# Tuning a minibinder against a PIG-L family deacetylase

The target is a PIG-L family deacetylase from a Poribacteria bacterium, possibly a single domain of it.

Target sequence: MPVNKLMIVAHPDDETLFGGGELIKHRGEYKVVALDYGNHLMRHKEFICAMELLGVKKWEHWDGEPYKSSTAYNESILIPRIEKVLNEEDWDKVVTHNQGGEYGHYRHISIHNVMARLCPEKLWVFDTCMNSPLDPNIKDRKSEVLEGCYPTQKQVLRWFKWDYERIIKYQQQSKNRPIT

Starting binder sequence: MSKLYQSATYRIKAIEDPALLELLDRAALALAQKAENGELTDEDVEALLELLAKMGASSTPEPSLFSPNSTPIVVTLEEDADGDQIFRIRPRN

The predicted pose of the binder on its target:
């Protein structure tokens, strides 16, 4: 299968936590880009482990801006980097963080805002609504990746639901918003 | 029935590893969301206390008690002028 879909996430594990079912169901079809911790030895090893287990043939792991507490990305730095990846192919589908950042994470929200600006027509986002349970075999494979590849995140990952996943098409609303 | 927990302010000395700082911020955001949705559990609080202990947090108890199952709860994380991380979990009042 050709690599014709793109997933962009902030941190190693986001791709599996929020999109692992999609990556498993569409094995070999995605390029995955994680923006932070590419130069962090342990976090990079964890991401590589996940890419191997998920069968992701193309990936990038960037050195994002140094993390500071409760801060977003600088969008002016982020835009040209994301544009470069968007321009690599005529992607069939592009998946990223939702408008609320799944749980309010500032860097997830930054990626959403940039992606909604640059490619709204092809954009899909993680939906955290609890009405789409994963097939048990898919959930088991997703759990194997989270538990096997991301031990440094174990404490935090347990606060999220792994048996549910939904990816919905981004609805471009600025065209219909009244200007007052 | 749910346990009662002591409200406290947790201080973590300035963290040099950005990945560890982000992990703490992620914890605060995830638990704040669960608290806002009324989904926080005793198990969630126990896991938080374990994480804070592993990160070397010192604690200052506050007067109020809370139960995750029955008390509206606020979770916050702030950075002070010295770069120390101030984690709070307490009743919403």
């Amino acid at each position: 299968m050709p690599v014709n879909k793109l997933m962009i996430v902030a941190h190693p594990d986001d791709e599996t936590l929020f999109g692992g079912g999609e990556l498993i169901k569409h094995r070999g079809e995605y390029k995955v880009v994680a923006l932070d911790y590419g130069n962090h030895l342990m976090r990079h090893k964890e991401f590589i482990c996940a890419m191997e287990l998920l069968g992701v043939k193309k990936w990038e792991h960037w050195d994002g801006e140094p993390y500071k507490s409760s801060t977003a990305y600088n969008e002016s730095i982020l835009i040209p980097r994301i544009e470069k990846v968007l321009n690599e192919e005529d992607w069939d589908k592009v998946v990223t963080h939702n408008q609320g950042g799944e749980y309010g994470h500032y860097r997830h929200i930054s990626i959403h805002n940039v992606m909604a600006r640059l490619c709204p027509e092809k954009l899909w986002v993680f939906d955290t609504c609890m009405n789409s349970p994963l097939d048990p075999n898919i959930k088991d494979r997703k759990s194997e990746v989270l538990e096997g590849c991301y031990p440094t995140q174990k404490q935090v990952l347990r606060w999220f639901k792994w048996d549910y996943e939904r990816i919905i098409k981004y609805q471009q609303q600025s065209k219909n918003r009244p200007i007052t | 029935m749910s346990k009662l927990y002591q409200s406290a302010t947790y201080r973590i000395k300035a963290i040099e590893d950005p990945a560890l700082l982000e992990l703490l911020d992620r914890a605060a955001l995830a638990l704040a969301q669960k608290a806002e949705n009324g989904e926080l559990t005793d198990e969630d609080v126990e896991a938080l206390l374990e994480l804070l202990a592993k990160m070397g947090a010192s604690s200052t108890p506050e007067p109020s008690l809370f139960s995750p199952n029955s008390t509206p709860i606020v979770v916050t994380l702030e950075e002070d002028a010295d770069g120390d991380q101030i984690f709070r979990i307490r009743p919403r009042n």

Every structure and binding effect described here is computed, and none has been measured.

## The binder's two helices

What does L51F do in helix 2 of the starting binder?

Prediction: The mutant ranks better and becomes the working design. Leu51 rested against the target's Gln155, while Phe51 also reaches Val156 and Trp159. The broad ring probably covers this largely nonpolar patch more fully, although some contacts in binder helix 1 shift too.

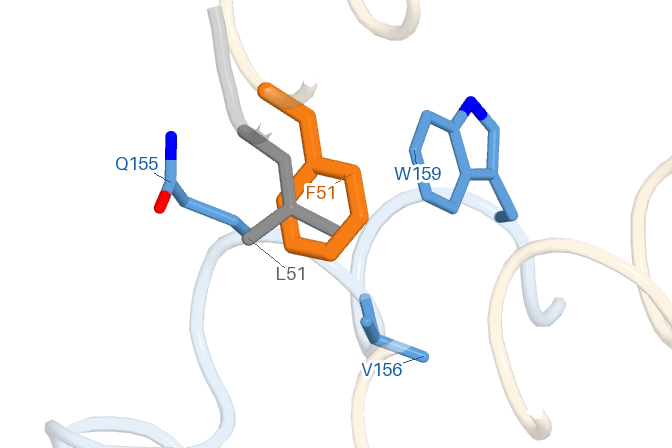
L51F beside target Gln155, Val156 and Trp159, with the old side chain in gray, the new one in orange and target residues in blue. Here and below, any dashes link polar atoms that lie close in one sampled model; the discussion ignores those that don't recur across predictions.

How does the working design respond to L23K+D25S+R26Q+F51Y, spread over both helices?

Prediction: It ranks far worse, with no reliable placement on the target. Binder Arg26 had formed salt bridges to target Asp13 and Asp14, which neutral glutamine cannot do. Asp25 had hydrogen-bonded to target Tyr67, and Leu23 and Phe51 had covered target Val156. Any of these substitutions could be responsible.

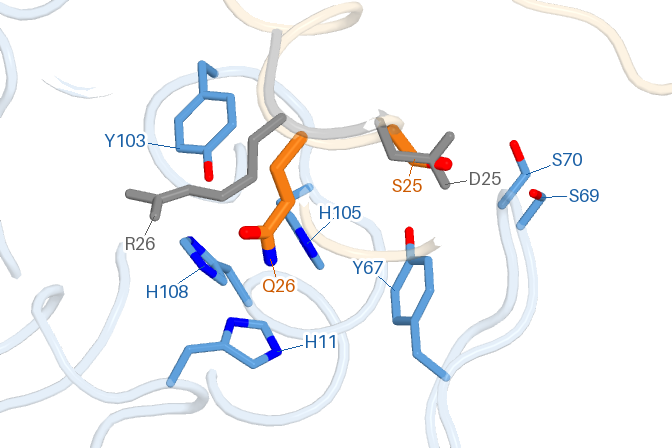
R26Q and D25S laid onto the working design's pose, near target Tyr67, Ser69, Ser70 and Tyr103.

What follows from D25E, which lengthens an acidic side chain in helix 1?

Prediction: The modelled interaction gets weaker. Glu25 stays near target Ser69 and Ser70 but loses both the hydrogen bond and the close fit that Asp25 had with Tyr67. Since the charge is unchanged, the shorter reach seems to matter.

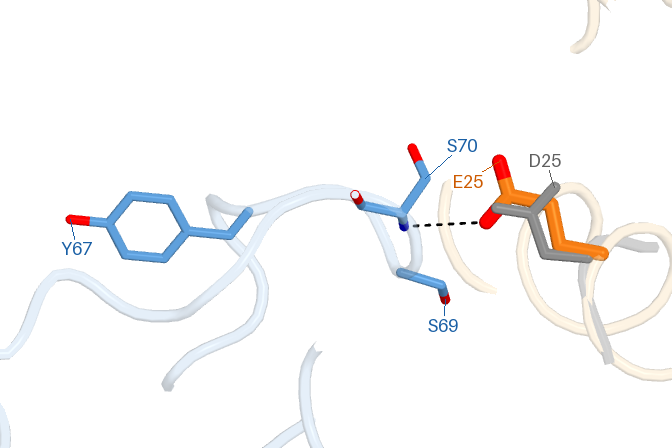
D25E with target Tyr67, Ser69 and Ser70.

## Strand 4 and the length of helix 1

How does Q85P fare in the binder's strand 4?

Prediction: This mutant ranks worse. Gln85 only grazed target Ser69, and Pro85 has no lasting partner, so direct contacts explain little. Proline lacks a backbone NH and may disturb the strand. Farther away, binder Phe51 slips off target Val156.

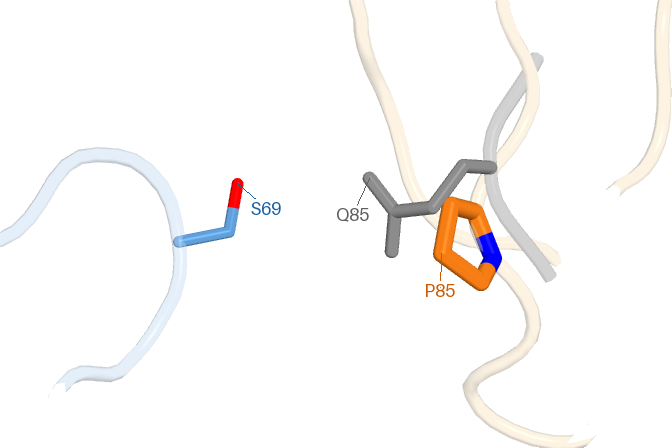
Q85P with target Ser69.

What happens when P18W+L21M+E22L+F51K alters the start of helix 1 together with helix 2?

Prediction: Predicted affinity falls sharply, and the complex has no dependable arrangement. Binder Pro18, Leu21 and Glu22 had all lain against target Tyr67. Leucine cannot supply Glu22's hydrogen bond to target His105, and lysine brings charge to the patch Phe51 covered. Their separate costs are unknown.

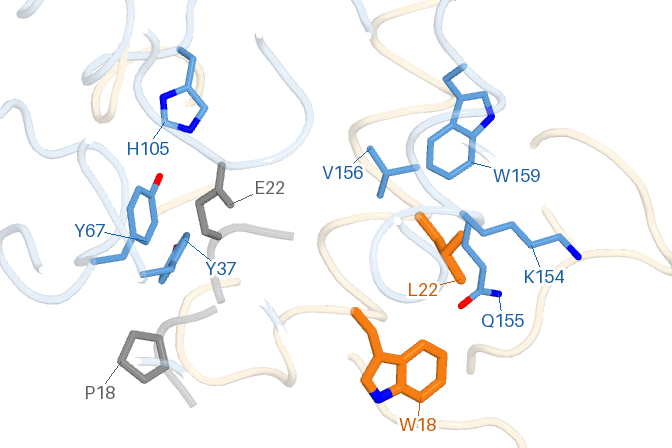
E22L and P18W laid onto the working design's pose, near target Tyr37, Tyr67 and His105.

Midway along helix 1, what is the effect of L29H?

Prediction: The design ranks far worse. Leu29 fitted against target Tyr103, Gly104 and His105, whereas His29 misses His105. Binder Glu50 also loses a salt bridge to target Arg158. A flat, polar ring may fit this loop less well than branched, nonpolar leucine.

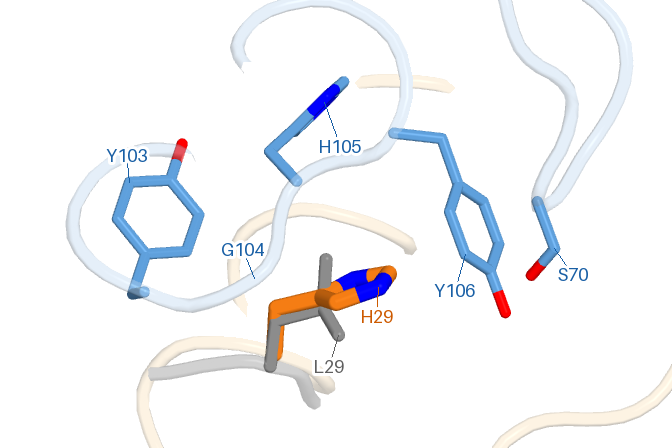
L29H with target Tyr103, Gly104 and His105.

And L31M, a little farther along the same helix?

Prediction: Predicted affinity falls. Met31 touches target Trp159 just as Leu31 did, and binder Lys34 moves closer to that ring, so the contacts do not account for the decline. Methionine's greater flexibility is one possible cost.

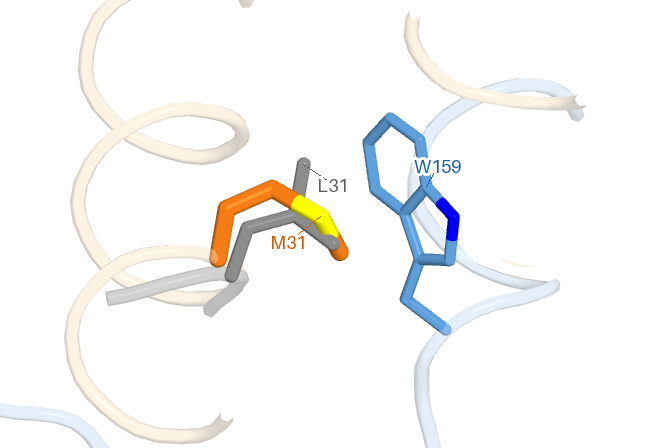
L31M with target Trp159.

Where does L21E+D25E+L29H+L49E, across both helices, leave the design?

Prediction: The modelled interaction gets much weaker. Binder residues 21 and 25 now only skim the target loop from Tyr67 to Ser70, and His29 again misses target His105. Residue 49 has no stable target partner in either form. D25E and L29H were each unfavorable alone, so the result says little about the other two substitutions.

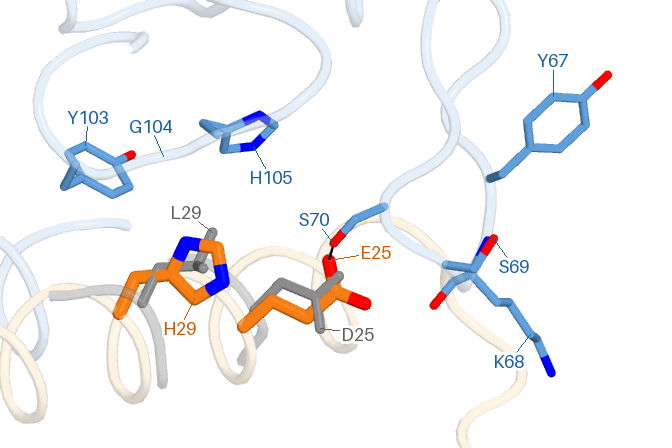
D25E and L29H with target Tyr67 to Ser70 and Tyr103 to His105.

## Helix 1 and its neighbors

What comes of E22W+L29Q+K34Q in helix 1, joined by A47P in helix 2?

Prediction: The mutant ranks far worse and has no trustworthy binding position. Bulky tryptophan may crowd Glu22's place among target His11, Tyr37 and Tyr67. Proline may distort the helix where Ala47 met target Arg158 and Trp159. Leu29's nonpolar surface and Lys34's light touch on Trp159 change as well, so no single cause emerges.

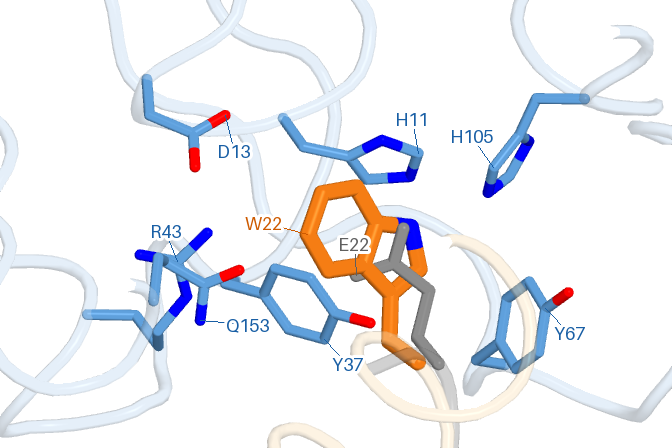
E22W laid onto the working design's pose, near target His11, Tyr37, Tyr67 and His105.

How does P18I, at the beginning of helix 1, compare?

Prediction: It ranks worse. Pro18 sat against target Tyr67, but Ile18 only brushes Tyr37, Pro66 and Tyr67, and binder Phe51 leaves target Val156. Proline suits the first turn of a helix, and its compact ring probably lies well on tyrosine.

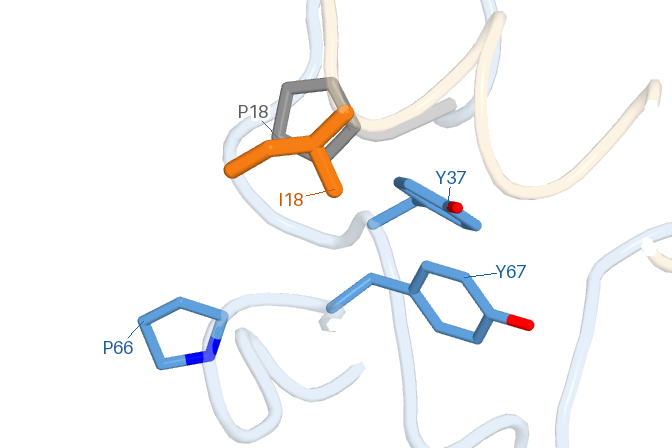
P18I with target Tyr37, Pro66 and Tyr67.

What about L21Y+E22Y+L29R in helix 1, with Q85D in strand 4?

Prediction: The modelled interaction gets weaker. New bonds do form: binder Tyr22 hydrogen-bonds to target His11, Arg29 to the Gly104 backbone, and Asp85 makes a salt bridge with Lys68. However, binder residues 21, 22 and 25 all let go of target Tyr67, and residue 22 loses its bond to His105. These losses plausibly outweigh the gains, though no substitution is isolated.

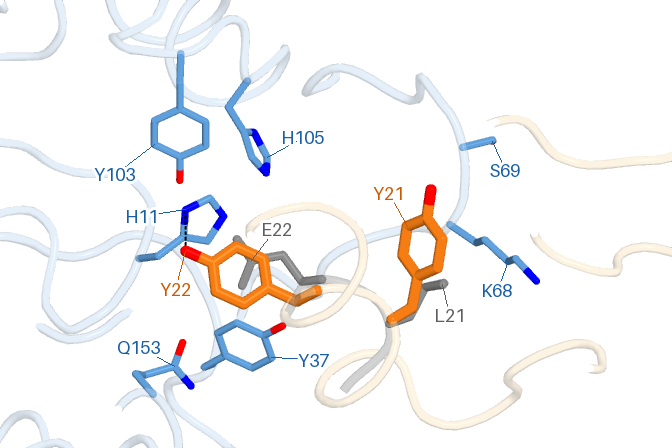
E22Y and L21Y with target His11, Tyr37, Lys68 and His105.

What does L29Q do on its own in helix 1?

Prediction: Predicted affinity falls steeply. Gln29 keeps target Tyr103 and hydrogen-bonds to the His105 backbone, but gives up leucine's snug fit against Gly104 and His105. Binder Glu22 also ends up near the like-charged target Asp36. Together with L29H, this suggests that the loop prefers leucine's shape and nonpolar surface.

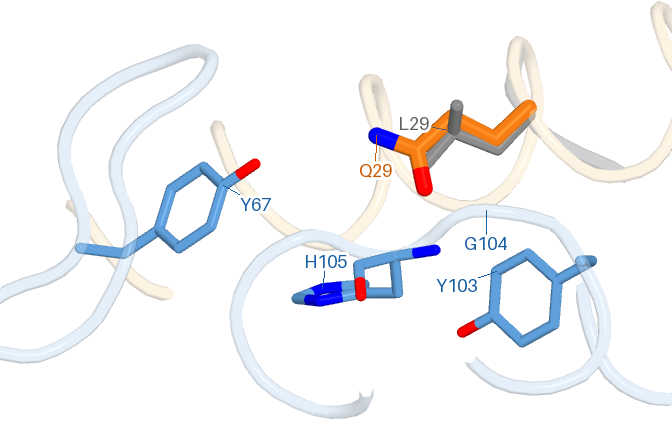
L29Q with target Tyr103, Gly104 and His105.

How does R26K+A27G+L48A+I86L, involving both helices and strand 4, turn out?

Prediction: It ranks better and takes over as the working design, L51F included. Lys26 retains Arg26's salt bridge to target Asp13 and hydrogen bond to Gln153. It drops the bonds to Asp14 and Tyr103, but still lies along Tyr103 and Val156 and now reaches Phe160. Gly27 eases away from target Trp159, Ala48 still touches it, and residue 86 remains outside the interface. Smaller side chains may let the helices settle differently around Trp159, but the gain belongs to the whole set.

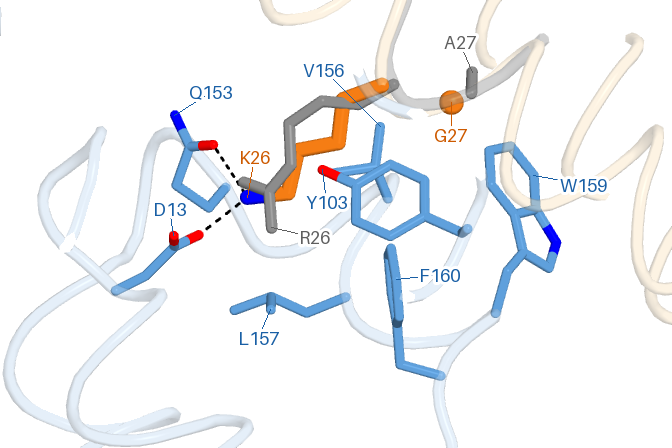
R26K and A27G with target Asp13, Tyr103, Gln153, Val156, Trp159 and Phe160.

## The rim of the interface

What happens when E39R reverses a charge in the loop between the binder's helices?

Prediction: The ranking is about the same, and the substitution is not kept. Glu39's salt bridge to target Lys161 gives way to a contact between Arg39 and target Met130. Either the bridge contributes little or the new contact offsets it.

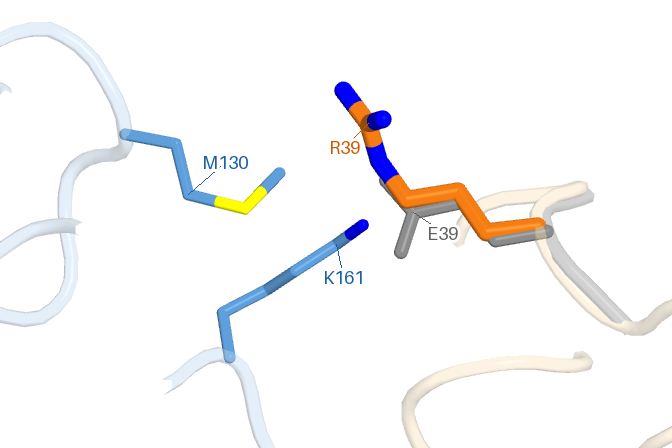
E39R with target Met130 and Lys161.

What is the result of E43L, early in helix 2?

Prediction: Predicted affinity is essentially unchanged, and the working design keeps Glu43. Leucine loses the salt bridge to target Arg158 and finds no steady replacement. A charge pair exposed to water often adds little, which may be the case here.

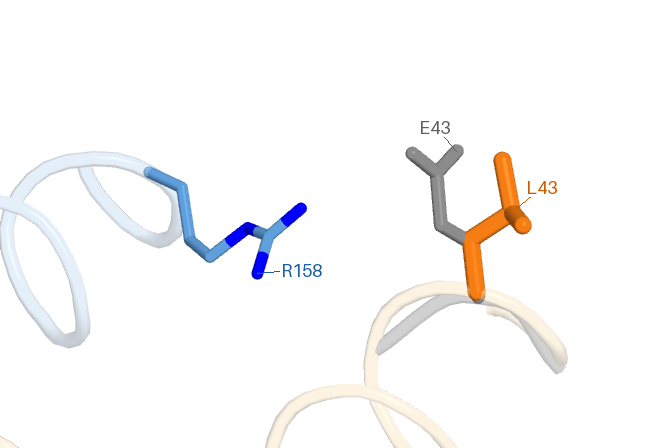
E43L with target Arg158.

How does L21E fare alone, near the start of helix 1?

Prediction: The modelled interaction holds about level, so Leu21 stays. Glu21 gives up target Lys68, remains against Tyr67 and hydrogen-bonds to Ser69, while binder Glu79 loses its own bond to that serine. This position seems to accept a polar tip when the side chain still meets Tyr67.

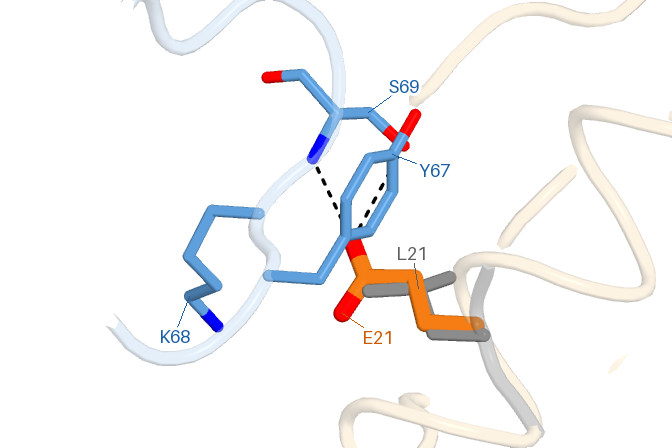
L21E with target Tyr67, Lys68 and Ser69.

## The helix faces opposite Gln153 to Trp159

What does E22K+L23Q+E50D+F51H do across the two helices?

Prediction: The design ranks far worse, and its position on the target becomes uncertain. Lys22 reverses the charge of the group that bonded to target His105. Gln23 and His51 put polar groups where leucine and phenylalanine covered target Val156, while Glu50 had only grazed Gln155. The damage cannot be divided among them.

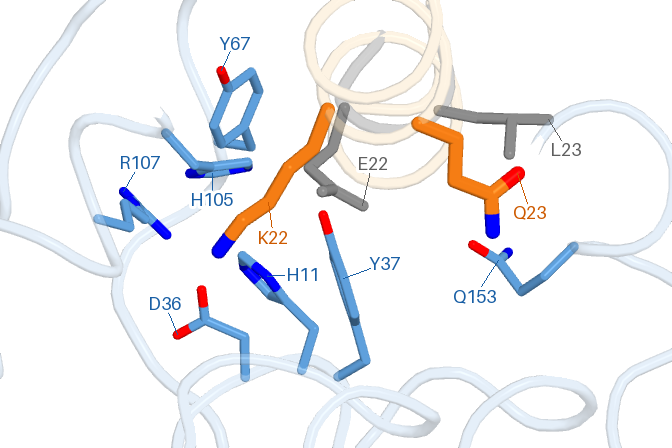
E22K and L23Q laid onto the working design's pose, near target His11, Tyr37, Tyr67, His105 and Gln153.

And how does F51I perform in helix 2?

Prediction: Predicted affinity falls. Ile51 retains target Gln155 and Trp159 but misses Val156, and a new hydrogen bond from binder Glu22 to target His11 does not make up the difference. Leucine missed Val156 too, suggesting that this patch needs the ring's reach as well as nonpolar character.

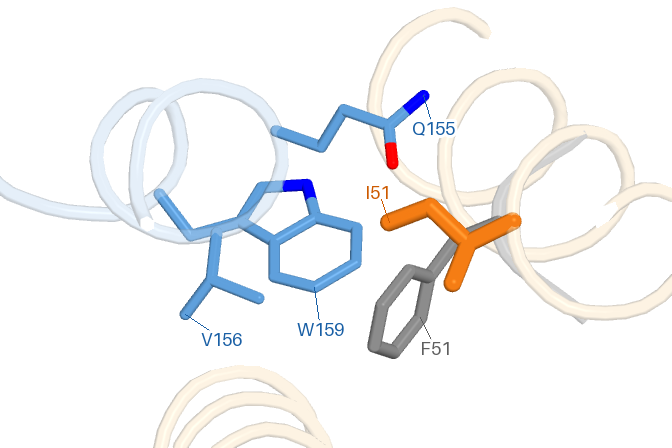
F51I with target Gln155, Val156 and Trp159.

## The whole interface

The best design overall carries R26K+A27G+L48A+L51F+I86L. It ranks far better than the starting binder, and its interface is predicted with confidence.

Final binder sequence: MSKLYQSATYRIKAIEDPALLELLDKGALALAQKAENGELTDEDVEAALEFLAKMGASSTPEPSLFSPNSTPIVVTLEEDADGDQLFRIRPRN

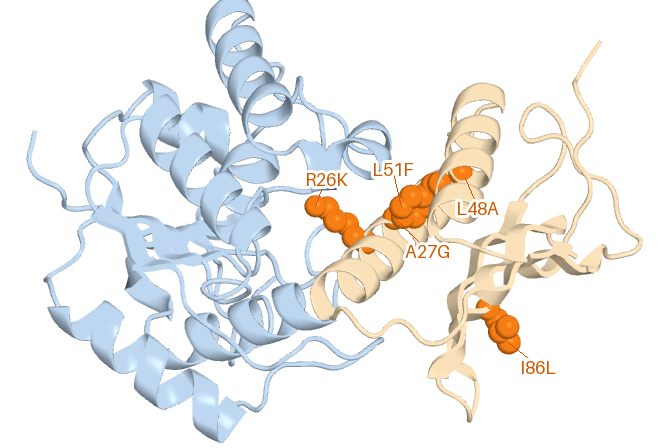
The final complex, with the target in pale blue, the binder in pale orange and the side chains that differ from the start as orange spheres.

What does this target want from a binder? The predictions favor nonpolar cover for the target's Val156, Trp159 and Phe160, with phenylalanine at binder position 51, leucine at 31, and support from Leu23, Ala30 and Ala47. They also favor leucine at 29 against target Tyr103 and His105. Around target Tyr67, they prefer compact Pro18 and short Asp25, while position 21 accepts leucine or glutamate.

A positive side chain at binder position 26 pairs with target Asp13, and Glu22 hydrogen-bonds to target His105. Both look worth keeping, although neither position was changed alone. Likewise, Lys26, Gly27, Ala48 and Leu86 are supported only as a group. The salt bridges from binder positions 39 and 43 each appear dispensable.

The predictions argue against histidine or glutamine at 29, smaller aliphatic side chains at 51, glutamate at 25, methionine at 31, isoleucine at 18 and proline at 85. More broadly, they discourage trading a close fit against the target's rings for new polar bonds.